User: A phenylalanine on a helix sits amid the site I want to cover on a YARHG domain-containing protein from unclassified Deltaproteobacteria. My binder is a nanobody, numbered sequentially rather than by an antibody scheme.

Target: MHATWVSLLVWVLLIPEYWVPAVPGREDLGDFRVGKWASAGEFPTLAECEQFRATTIGITSAQGALDAAARFNSGMCLDKEEAQKYLSR

Starting nanobody: QVQLQESGGGLVQAGSSLRLACAATGSISSSLLLGWYRQAPGKQRGMVAIIINGDITFYADSVKGRFTISRDNAKNTVYLQMNSLKPEDTATYYCHALTRDGVYVGGSLVHYWGQGTQVTVSS

Predicted starting complex, target first:
Amino acid sequence: MHATWVSLLVWVLLIPEYWVPAVPGREDLGDFRVGKWASAGEFPTLAECEQFRATTIGITSAQGALDAAARFNSGMCLDKEEAQKYLSR
Amino acid sequence: QVQLQESGGGLVQAGSSLRLACAATGSISSSLLLGWYRQAPGKQRGMVAIIINGDITFYADSVKGRFTISRDNAKNTVYLQMNSLKPEDTATYYCHALTRDGVYVGGSLVHYWGQGTQVTVSS
């Protein structure tokens, strides 16, 4: 019988730092994309990352911090390797 | 387990400054989120300021530019510097921490609250 080794992953919550027009110079089109991502934390599981994201949405939505709520609502939980592709830009 | 105790509240005139402190019994460096909330009579408790991942801060729109949240991990304390206080800032202020339940993978997130400190701002 062979022992099976399973790697522990680190999950990163990415949130938008700011948005930019999807087509440079064409703000009139109304399409935006994330201009820069920031890490809002690291988590041992996807479930904990998503729970933290949902909790921060609730916290920020309740008292007029709507820009912050939008950043968490647009956030993504990704494993650390994938998250680094967004953070290295 | 985390226990939180606020201090620094009081009665001040509009335009004054106050600094709230929140002393913790567990390490705040392991918390996912630390924050200050307030509740005025007849209103729901609401976020004033939060600090996450050690250095990312968010503020309610009504306090931006006037209030600053910070932490000192060596003193295990979270601060709220409140400048240019207005009568509308009158409330009970609560310290809050969001932590993992235990050290194991898959633990639930746990909210800890202080007892609150009263801030009253007179015109």
């Amino acid at each position: 019988m062979h022992a099976t080794w399973v790697s522990l992953l680190v999950w990163v919550l990415l949130i938008p730092e700011y948005w930019v027009p999807a087509v440079p110079g064409r703000e009139d089109l109304g399409d935006f994309r994330v201009g820069k991502w920031a890490s809002a934390g690291e988590f041992p599981t996807l479930a904990e990352c998503e729970q933290f994201r949902a909790t921060t949405i609730g916290i920020t939505s309740a008292q007029g911090a709507l820009d912050a709520a939008a950043r968490f609502n647009s956030g993504m939980c990704l494993d650390k390797e994938e998250a680094q592709k967004y953070l290295s830009r | 387990q985390v226990q939180l105790q606020e201090s620094g509240g009081g009665l001040v005139q509009a335009g004054s400054s106050l600094r709230l402190a929140c002393a913790a019994t567990g390490s705040i460096s392991s918390s996912l989120l630390l924050g200050w909330y307030r509740q005025a009579p007849g209103k729901q408790r609401g976020m004033v300021a939060i600090i996450i991942n050690g250095d990312i801060t968010f503020y309610a729109d009504s306090v931006k530019g006037r209030f600053t949240i910070s932490r000192d991990n060596a003193k295990n304390t979270v601060y709220l510097q409140m400048n240019s206080l207005k009568p509308e800032d009158t409330a009970t202020y609560y310290c809050h921490a969001l932590t993992r339940d235990g050290v194991y993978v898959g633990g639930s997130l746990v909210h800890y609250w202080g007892q609150g400190t009263q801030v009253t701002v007179s015109s």

How do they meet?

Reply: Every structure and binding effect here is computed, not measured. That phenylalanine, target F52, touches binder L32 and L33 in CDR1, I52 in CDR2, and L98 and L109 in CDR3. Binder F58 rests against target I15, A68, R71 and F72, while binder R100 forms a salt bridge with target E48. Each trial mutates the parent, meaning the best design so far.

User: If L32V, I50L and I56K were the only differences from the parent, would binding remain the same?

Reply: No, it is predicted to fall sharply. In the parent, L32 lies against target F43 and F52, while CDR2 residues I50 and I56 only graze the target. The variant has no reliable pose. Valine may be too short to reach those rings, but any of the mutations could be responsible.

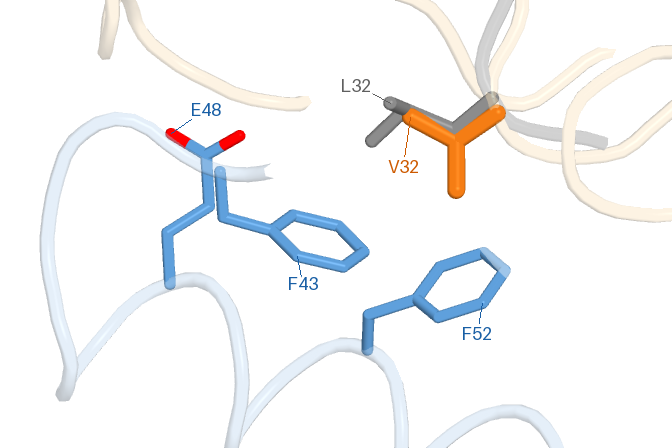
Binder L32V overlaid on the parent's pose, with the old side chain gray, the new one orange, and target F43, E48 and F52 blue. Each close-up shows one of several predicted models, with close polar atoms joined by dashes; the text follows the consensus of the predictions, so the two can differ.

User: How does binding shift, if at all, with Y59W, L98F and G107R?

Reply: It shifts far downward in the prediction. Binder L98 normally touches target F52 and T55, whereas binder Y59 and G107 are peripheral. Every replacement is larger, so crowding is plausible, though no dependable complex emerges to show it.

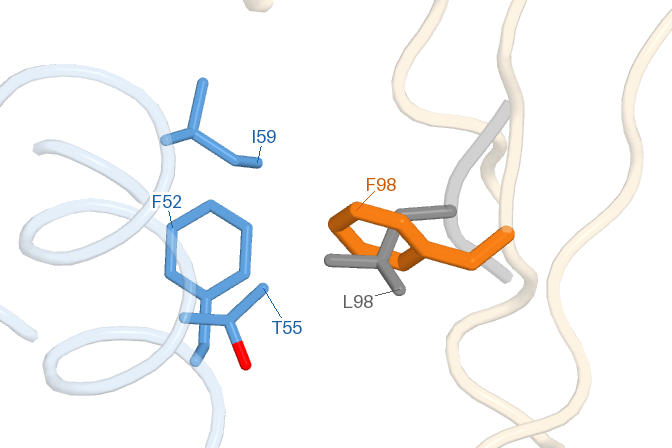
Binder L98F superimposed on the parent's pose beside target F52, T55 and I59.

User: What's the verdict on I56L, V105P and L109F?

Reply: Favourable: predicted binding improves, and this becomes the parent. Binder F109 keeps the leucine's contacts with target E48, Q51 and F52, perhaps covering that helix better with its broad ring. Binder L56 settles against target A40, which isoleucine only brushes, while P105 gives up valine's hold on target P44 and T45. No single mutation can take the credit.

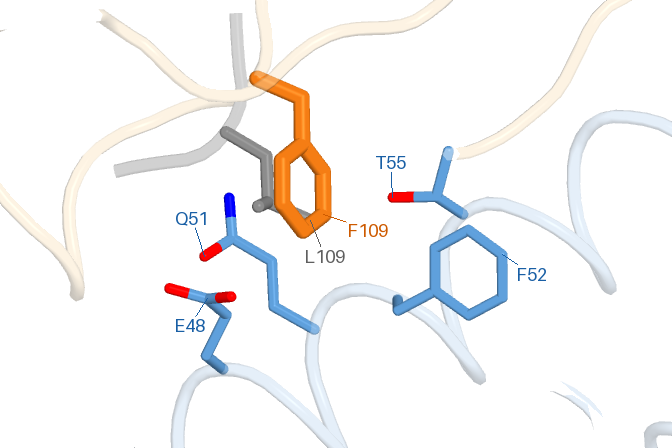
Binder L109F with target E48, Q51, F52 and T55.

User: Evaluate N53S, F58L and G107D: better binder, worse binder, or equivalent?

Reply: A much worse binder, as modelled, with no settled pose. The parent's N53 hydrogen-bonds to the backbone of target S39, and its F58 covers the patch around target F72. Shortening both may loosen CDR2, and an aspartate at binder 107 could be repelled by target E48.

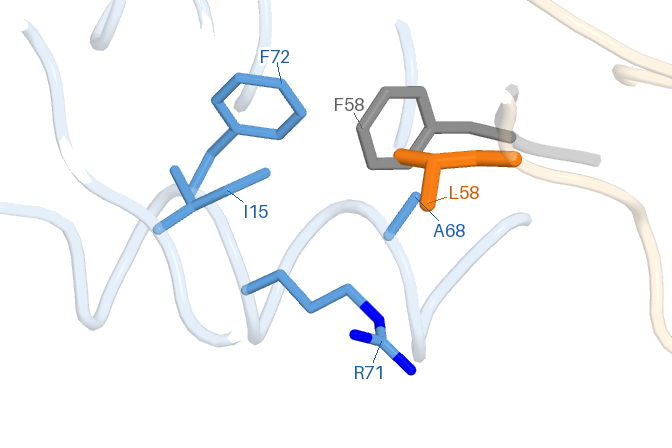
Binder F58L with target I15, A68, R71 and F72.

User: Describe how the F58W, G106K, F109W variant binds compared with the parent.

Reply: It is expected to bind far more weakly and cannot be placed with confidence. Binder F58 and F109 already lie against target helices, so tryptophans may overfill those spaces. Binder G106 only skims target E48 and Q51, and the lysine's effect is unclear.

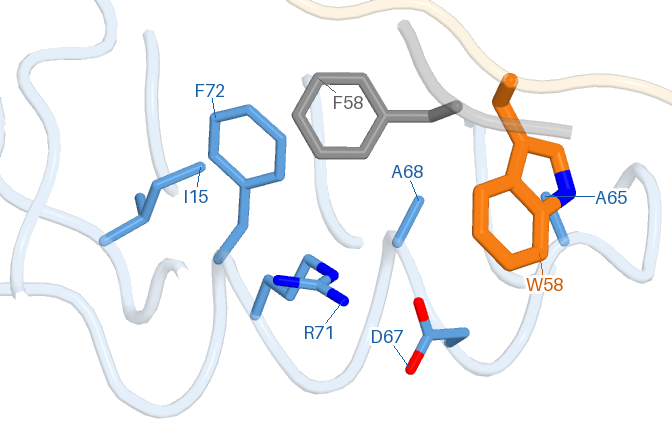
Binder F58W amid target I15, A68, R71 and F72.

User: Do L32Y, I52F and L56T confer improved recognition of the target?

Reply: No, predicted recognition worsens greatly. The parent's L32 and I52 both meet target F52, and its L56 touches target A40. The variant's pose is uncertain, but the new rings may compete for room while threonine offers less nonpolar surface.

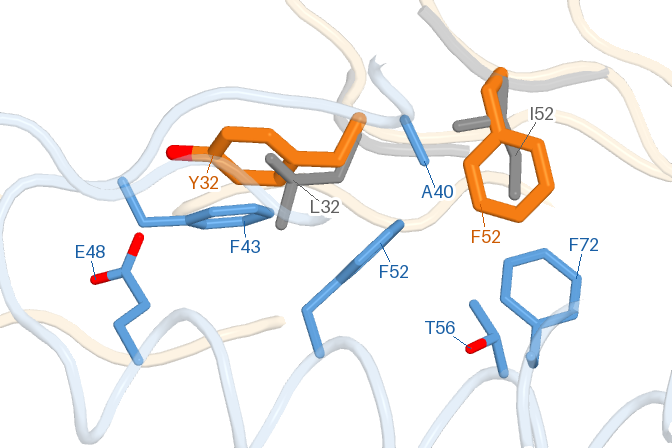
Binder I52F and L32Y laid over the parent's pose near target A40, F43, F52 and F72.

User: If only I52L, G54T and F58L changed, would binding stay the same?

Reply: No, it is predicted to increase, and these mutations carry forward. Where glycine makes no steady contact, binder T54 touches target S39 and A40 and hydrogen-bonds to the S39 backbone, a bond that binder N53 gives up. Binder L52 keeps target A40 and F72 but leaves F52, and binder L58 keeps target A68, R71 and F72 but leaves I15.

Elsewhere, binder L33, Y37 and I50 gain contact with target F52, I59 and F72 respectively, suggesting that the interface resettles. F58L also appears in an earlier losing trial, so its companions evidently matter.

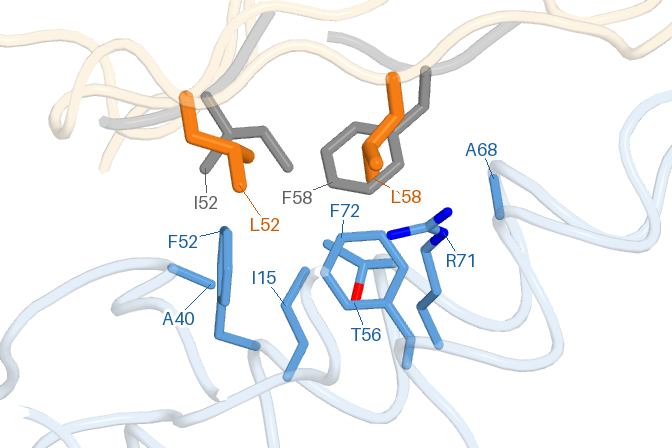
Binder F58L and I52L with target I15, A40, F52, A68, R71 and F72.

User: Can you tell me how binding shifts with L58W, G107L and F109Y?

Reply: Computed binding shifts steeply downward. Binder W58 reaches target I15, Y109 adds a hydrogen bond to the backbone of target E48, and L107 stays marginal. However, binder I50 leaves target F72, T54 stops packing against target S39, and D61 loses its backbone bond to target G64. The larger residues may gain local contacts at the expense of the overall fit.

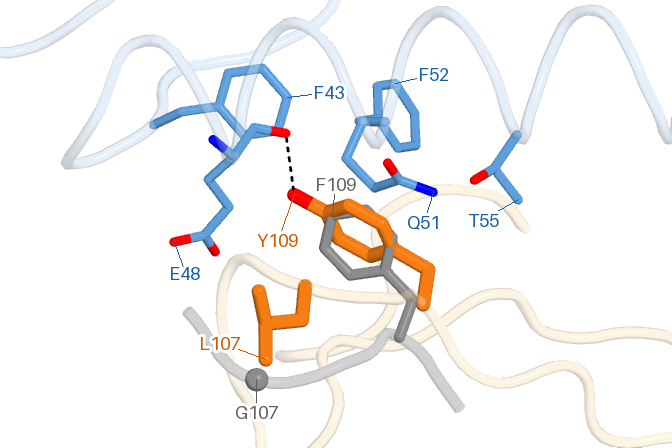
Binder F109Y and G107L near target E48, Q51 and F52.

User: What's the verdict on L56Y, L58T and L98R?

Reply: Unfavourable, with far weaker predicted binding and no trustworthy pose. In the parent, L56 meets target I15 and A38, L58 the patch around target F72, and L98 target F52 and T55. More polar groups probably suit these largely nonpolar spots poorly, especially if arginine's charge is buried.

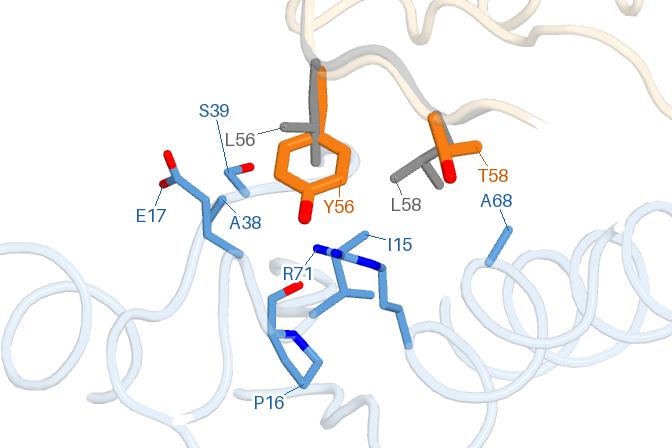
Binder L58T and L56Y superimposed on the parent's pose near target I15, A38, A68 and R71.

User: Evaluate L33F, L98F and G106V: better, worse, or equivalent?

Reply: Far worse, by prediction, and the nanobody sits differently. Binder L33 and L98 both touch target F52 in the parent, but the phenylalanines meet target N73 instead. Binder V106 grazes target E17, Y18 and W19, where glycine skims E48. The rings may not fit the original arrangement.

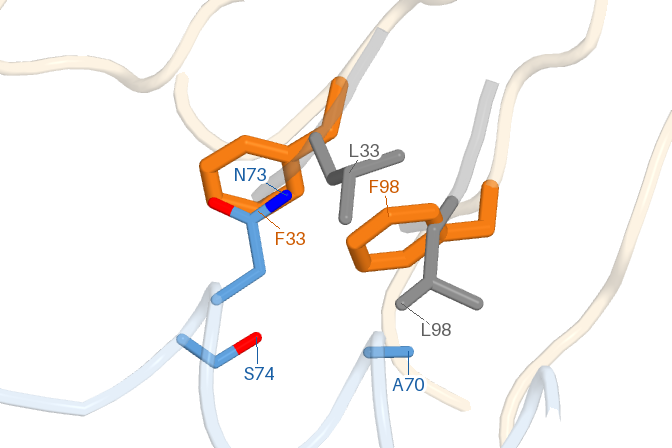
Binder L98F and L33F near target A70, N73 and S74, with the parent laid onto the new pose.

User: Describe how the T54Y, R100F, F109M variant compares with the parent.

Reply: It binds much more weakly in the prediction, with no clear placement. Phenylalanine cannot keep binder R100's salt bridge to target E48, methionine removes the ring beside target F52, and tyrosine may be too large beside target S39. Their shares of the loss cannot be separated.

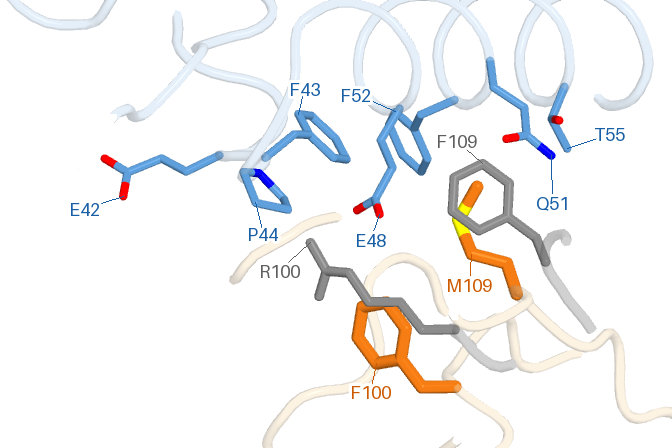
Binder F109M and R100F overlaid on the parent's pose near target E42, E48, Q51 and F52.

User: Do L58D, L98M and G107S improve recognition?

Reply: No, modelled recognition is far poorer. Binder D58 gains a salt bridge with target R71 but loses leucine's contact with target F72. Binder M98 still touches target F52 and T55, and S107 remains marginal. The charge pair may not repay the cost of stripping water from aspartate and uncovering a nonpolar patch.

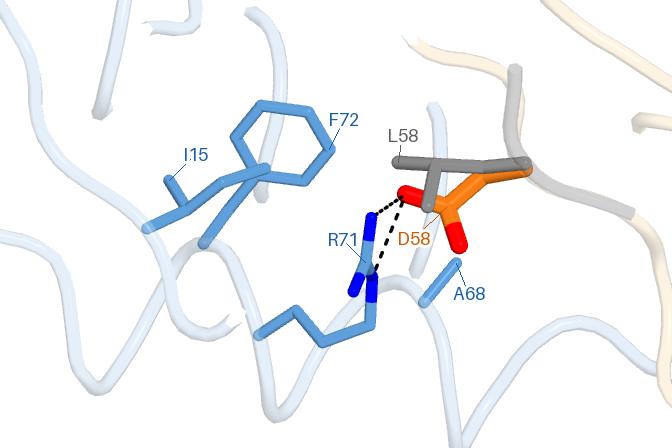
Binder L58D with target I15, A68, R71 and F72.

User: With T54V, G107Q and F109N as the only differences, would binding hold steady?

Reply: No, a large decrease is expected, and the pose is unresolved. Valine resembles binder T54 in shape but lacks its hydroxyl, which may matter beside the backbone of target S39. Asparagine probably covers target F52 less well than binder F109 does. Binder G107 hardly meets target Q51, so glutamine's role is unclear.

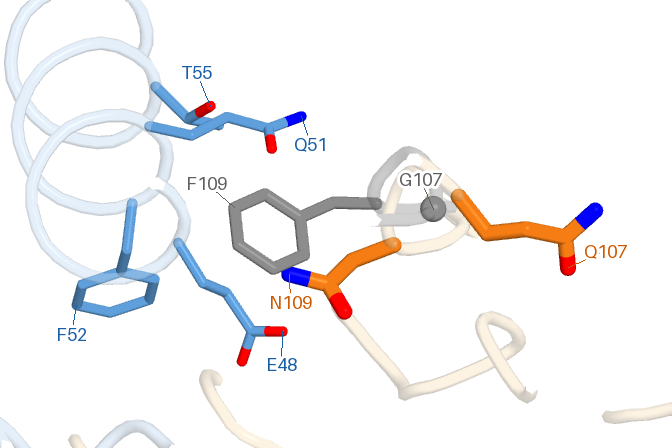
Binder F109N and G107Q laid over the parent's pose near target E48, Q51, F52 and T55.

User: Which way, if any, does binding shift with L32F, T54A and G106A?

Reply: Far downward, as computed, leaving no convincing pose. Alanine strips binder 54 of its hydroxyl near target S39, and phenylalanine may crowd target F52 where binder L32 fits. G106A could also restrict the CDR3 backbone.

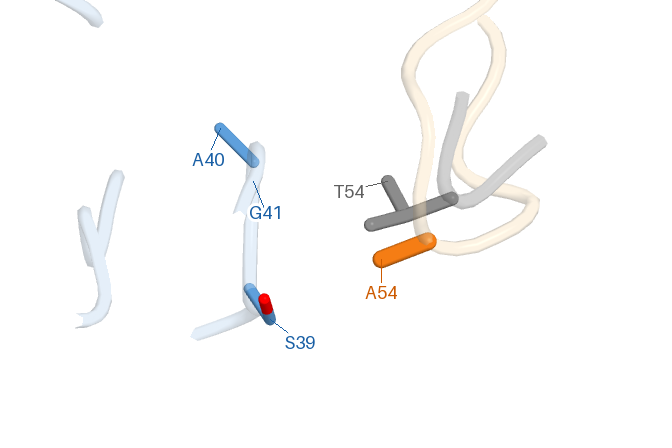
Binder T54A beside target S39, A40 and G41.

User: What's the verdict on L33M, L52I and N53M?

Reply: Unfavourable, with weaker predicted binding. Binder M33 extends from target F52 to T56 and I59, and binder M53 reaches target G41, F43 and F52 where asparagine makes little contact. Yet binder I52 trades target F72 for F52, binder I50 also leaves F72, and binder T54 and L56 lose packing against target S39 and I15. Those CDR2 losses may outweigh the gains.

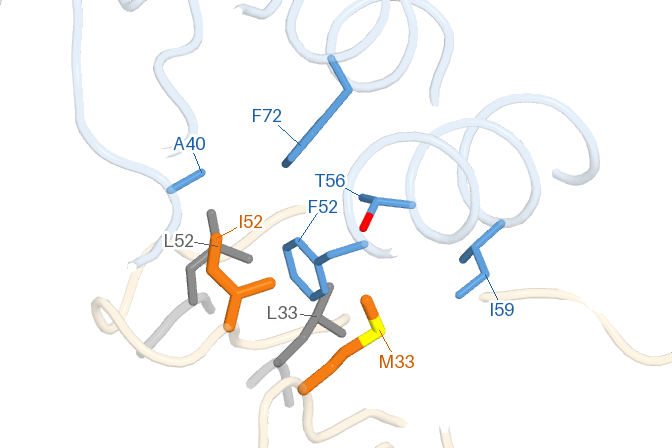
Binder L52I and L33M with target A40, F52, T56, I59 and F72.

User: Evaluate L32D, L52I and T54S: a better, worse or equivalent binder?

Reply: Much worse in the prediction, without a reliable pose. Aspartate puts a charge where binder L32 meets target F52, which is probably costly. The subtler mutations may also disturb CDR2's fit against target S39, A40 and F72, although serine keeps a hydroxyl.

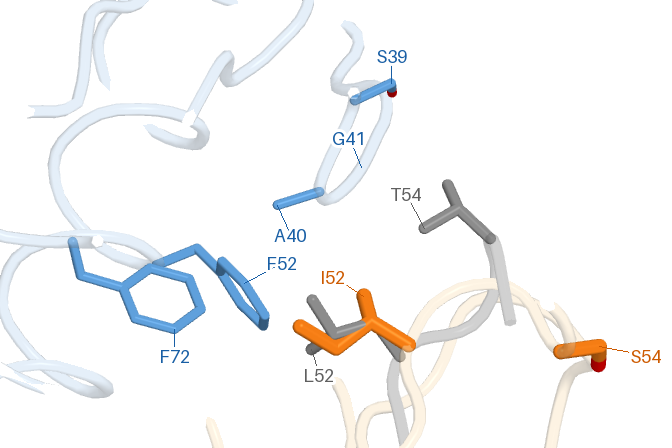
Binder L52I and T54S near target S39, A40, F52 and F72.

User: Describe how the V103G, S108G, H111E variant binds relative to the parent.

Reply: It is predicted to bind more tightly, and the mutations are kept. Their own contacts do not explain why: binder 103 still has no steady partner, 108 still grazes target Q51, and E111 touches target I59 as histidine does.

In the binder's framework, R45 gains a hydrogen bond to target Q63, and Y37 moves from target I59 to Q63. Binder D61 loses its backbone bond to target G64, and binder K64 its salt bridge with target D67. The glycines may let CDR3 relax and the nanobody reseat.

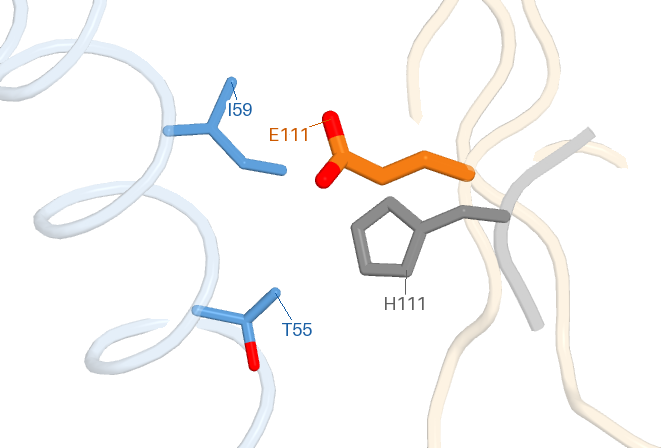
Binder H111E beside target T55 and I59.

User: Which design is best overall?

Reply: That variant, which carries I52L, G54T, I56L, F58L, V103G, V105P, S108G, L109F and H111E. Its predicted binding is far better than the starting nanobody's, and its interface is modelled with confidence.

Final nanobody: QVQLQESGGGLVQAGSSLRLACAATGSISSSLLLGWYRQAPGKQRGMVAIILNTDLTLYADSVKGRFTISRDNAKNTVYLQMNSLKPEDTATYYCHALTRDGGYPGGGFVEYWGQGTQVTVSS

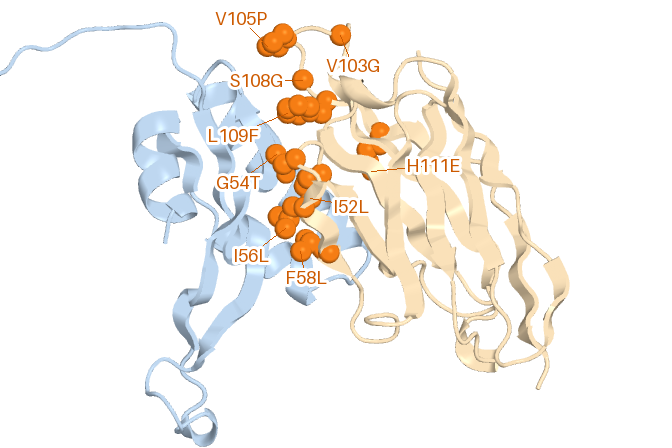
The final complex, with the target pale blue, the binder pale orange, and side chains that differ from the start as orange spheres.

User: What does this target want from a binder?

Reply: The predictions favor closely fitted nonpolar side chains around target F52: leucines at binder 32 and 98, and phenylalanine at 109. In CDR2 they favor leucines at 52 and 58 against target F72, supported by binder I50, and leucine at 56 against target I15 and A38. Polar contacts border this core, with binder T54 bonding to the backbone of target S39, R100 pairing with target E48, and R45 bonding to target Q63.

They disfavor aromatic rings at binder 32 or 98, tryptophan at 58, charges at any of those positions, and replacing T54 or F109. Because the mutations come in groups, these preferences are inferences. An added hydrogen bond or salt bridge does not ensure better predicted binding, particularly when the contacts around target F72 loosen.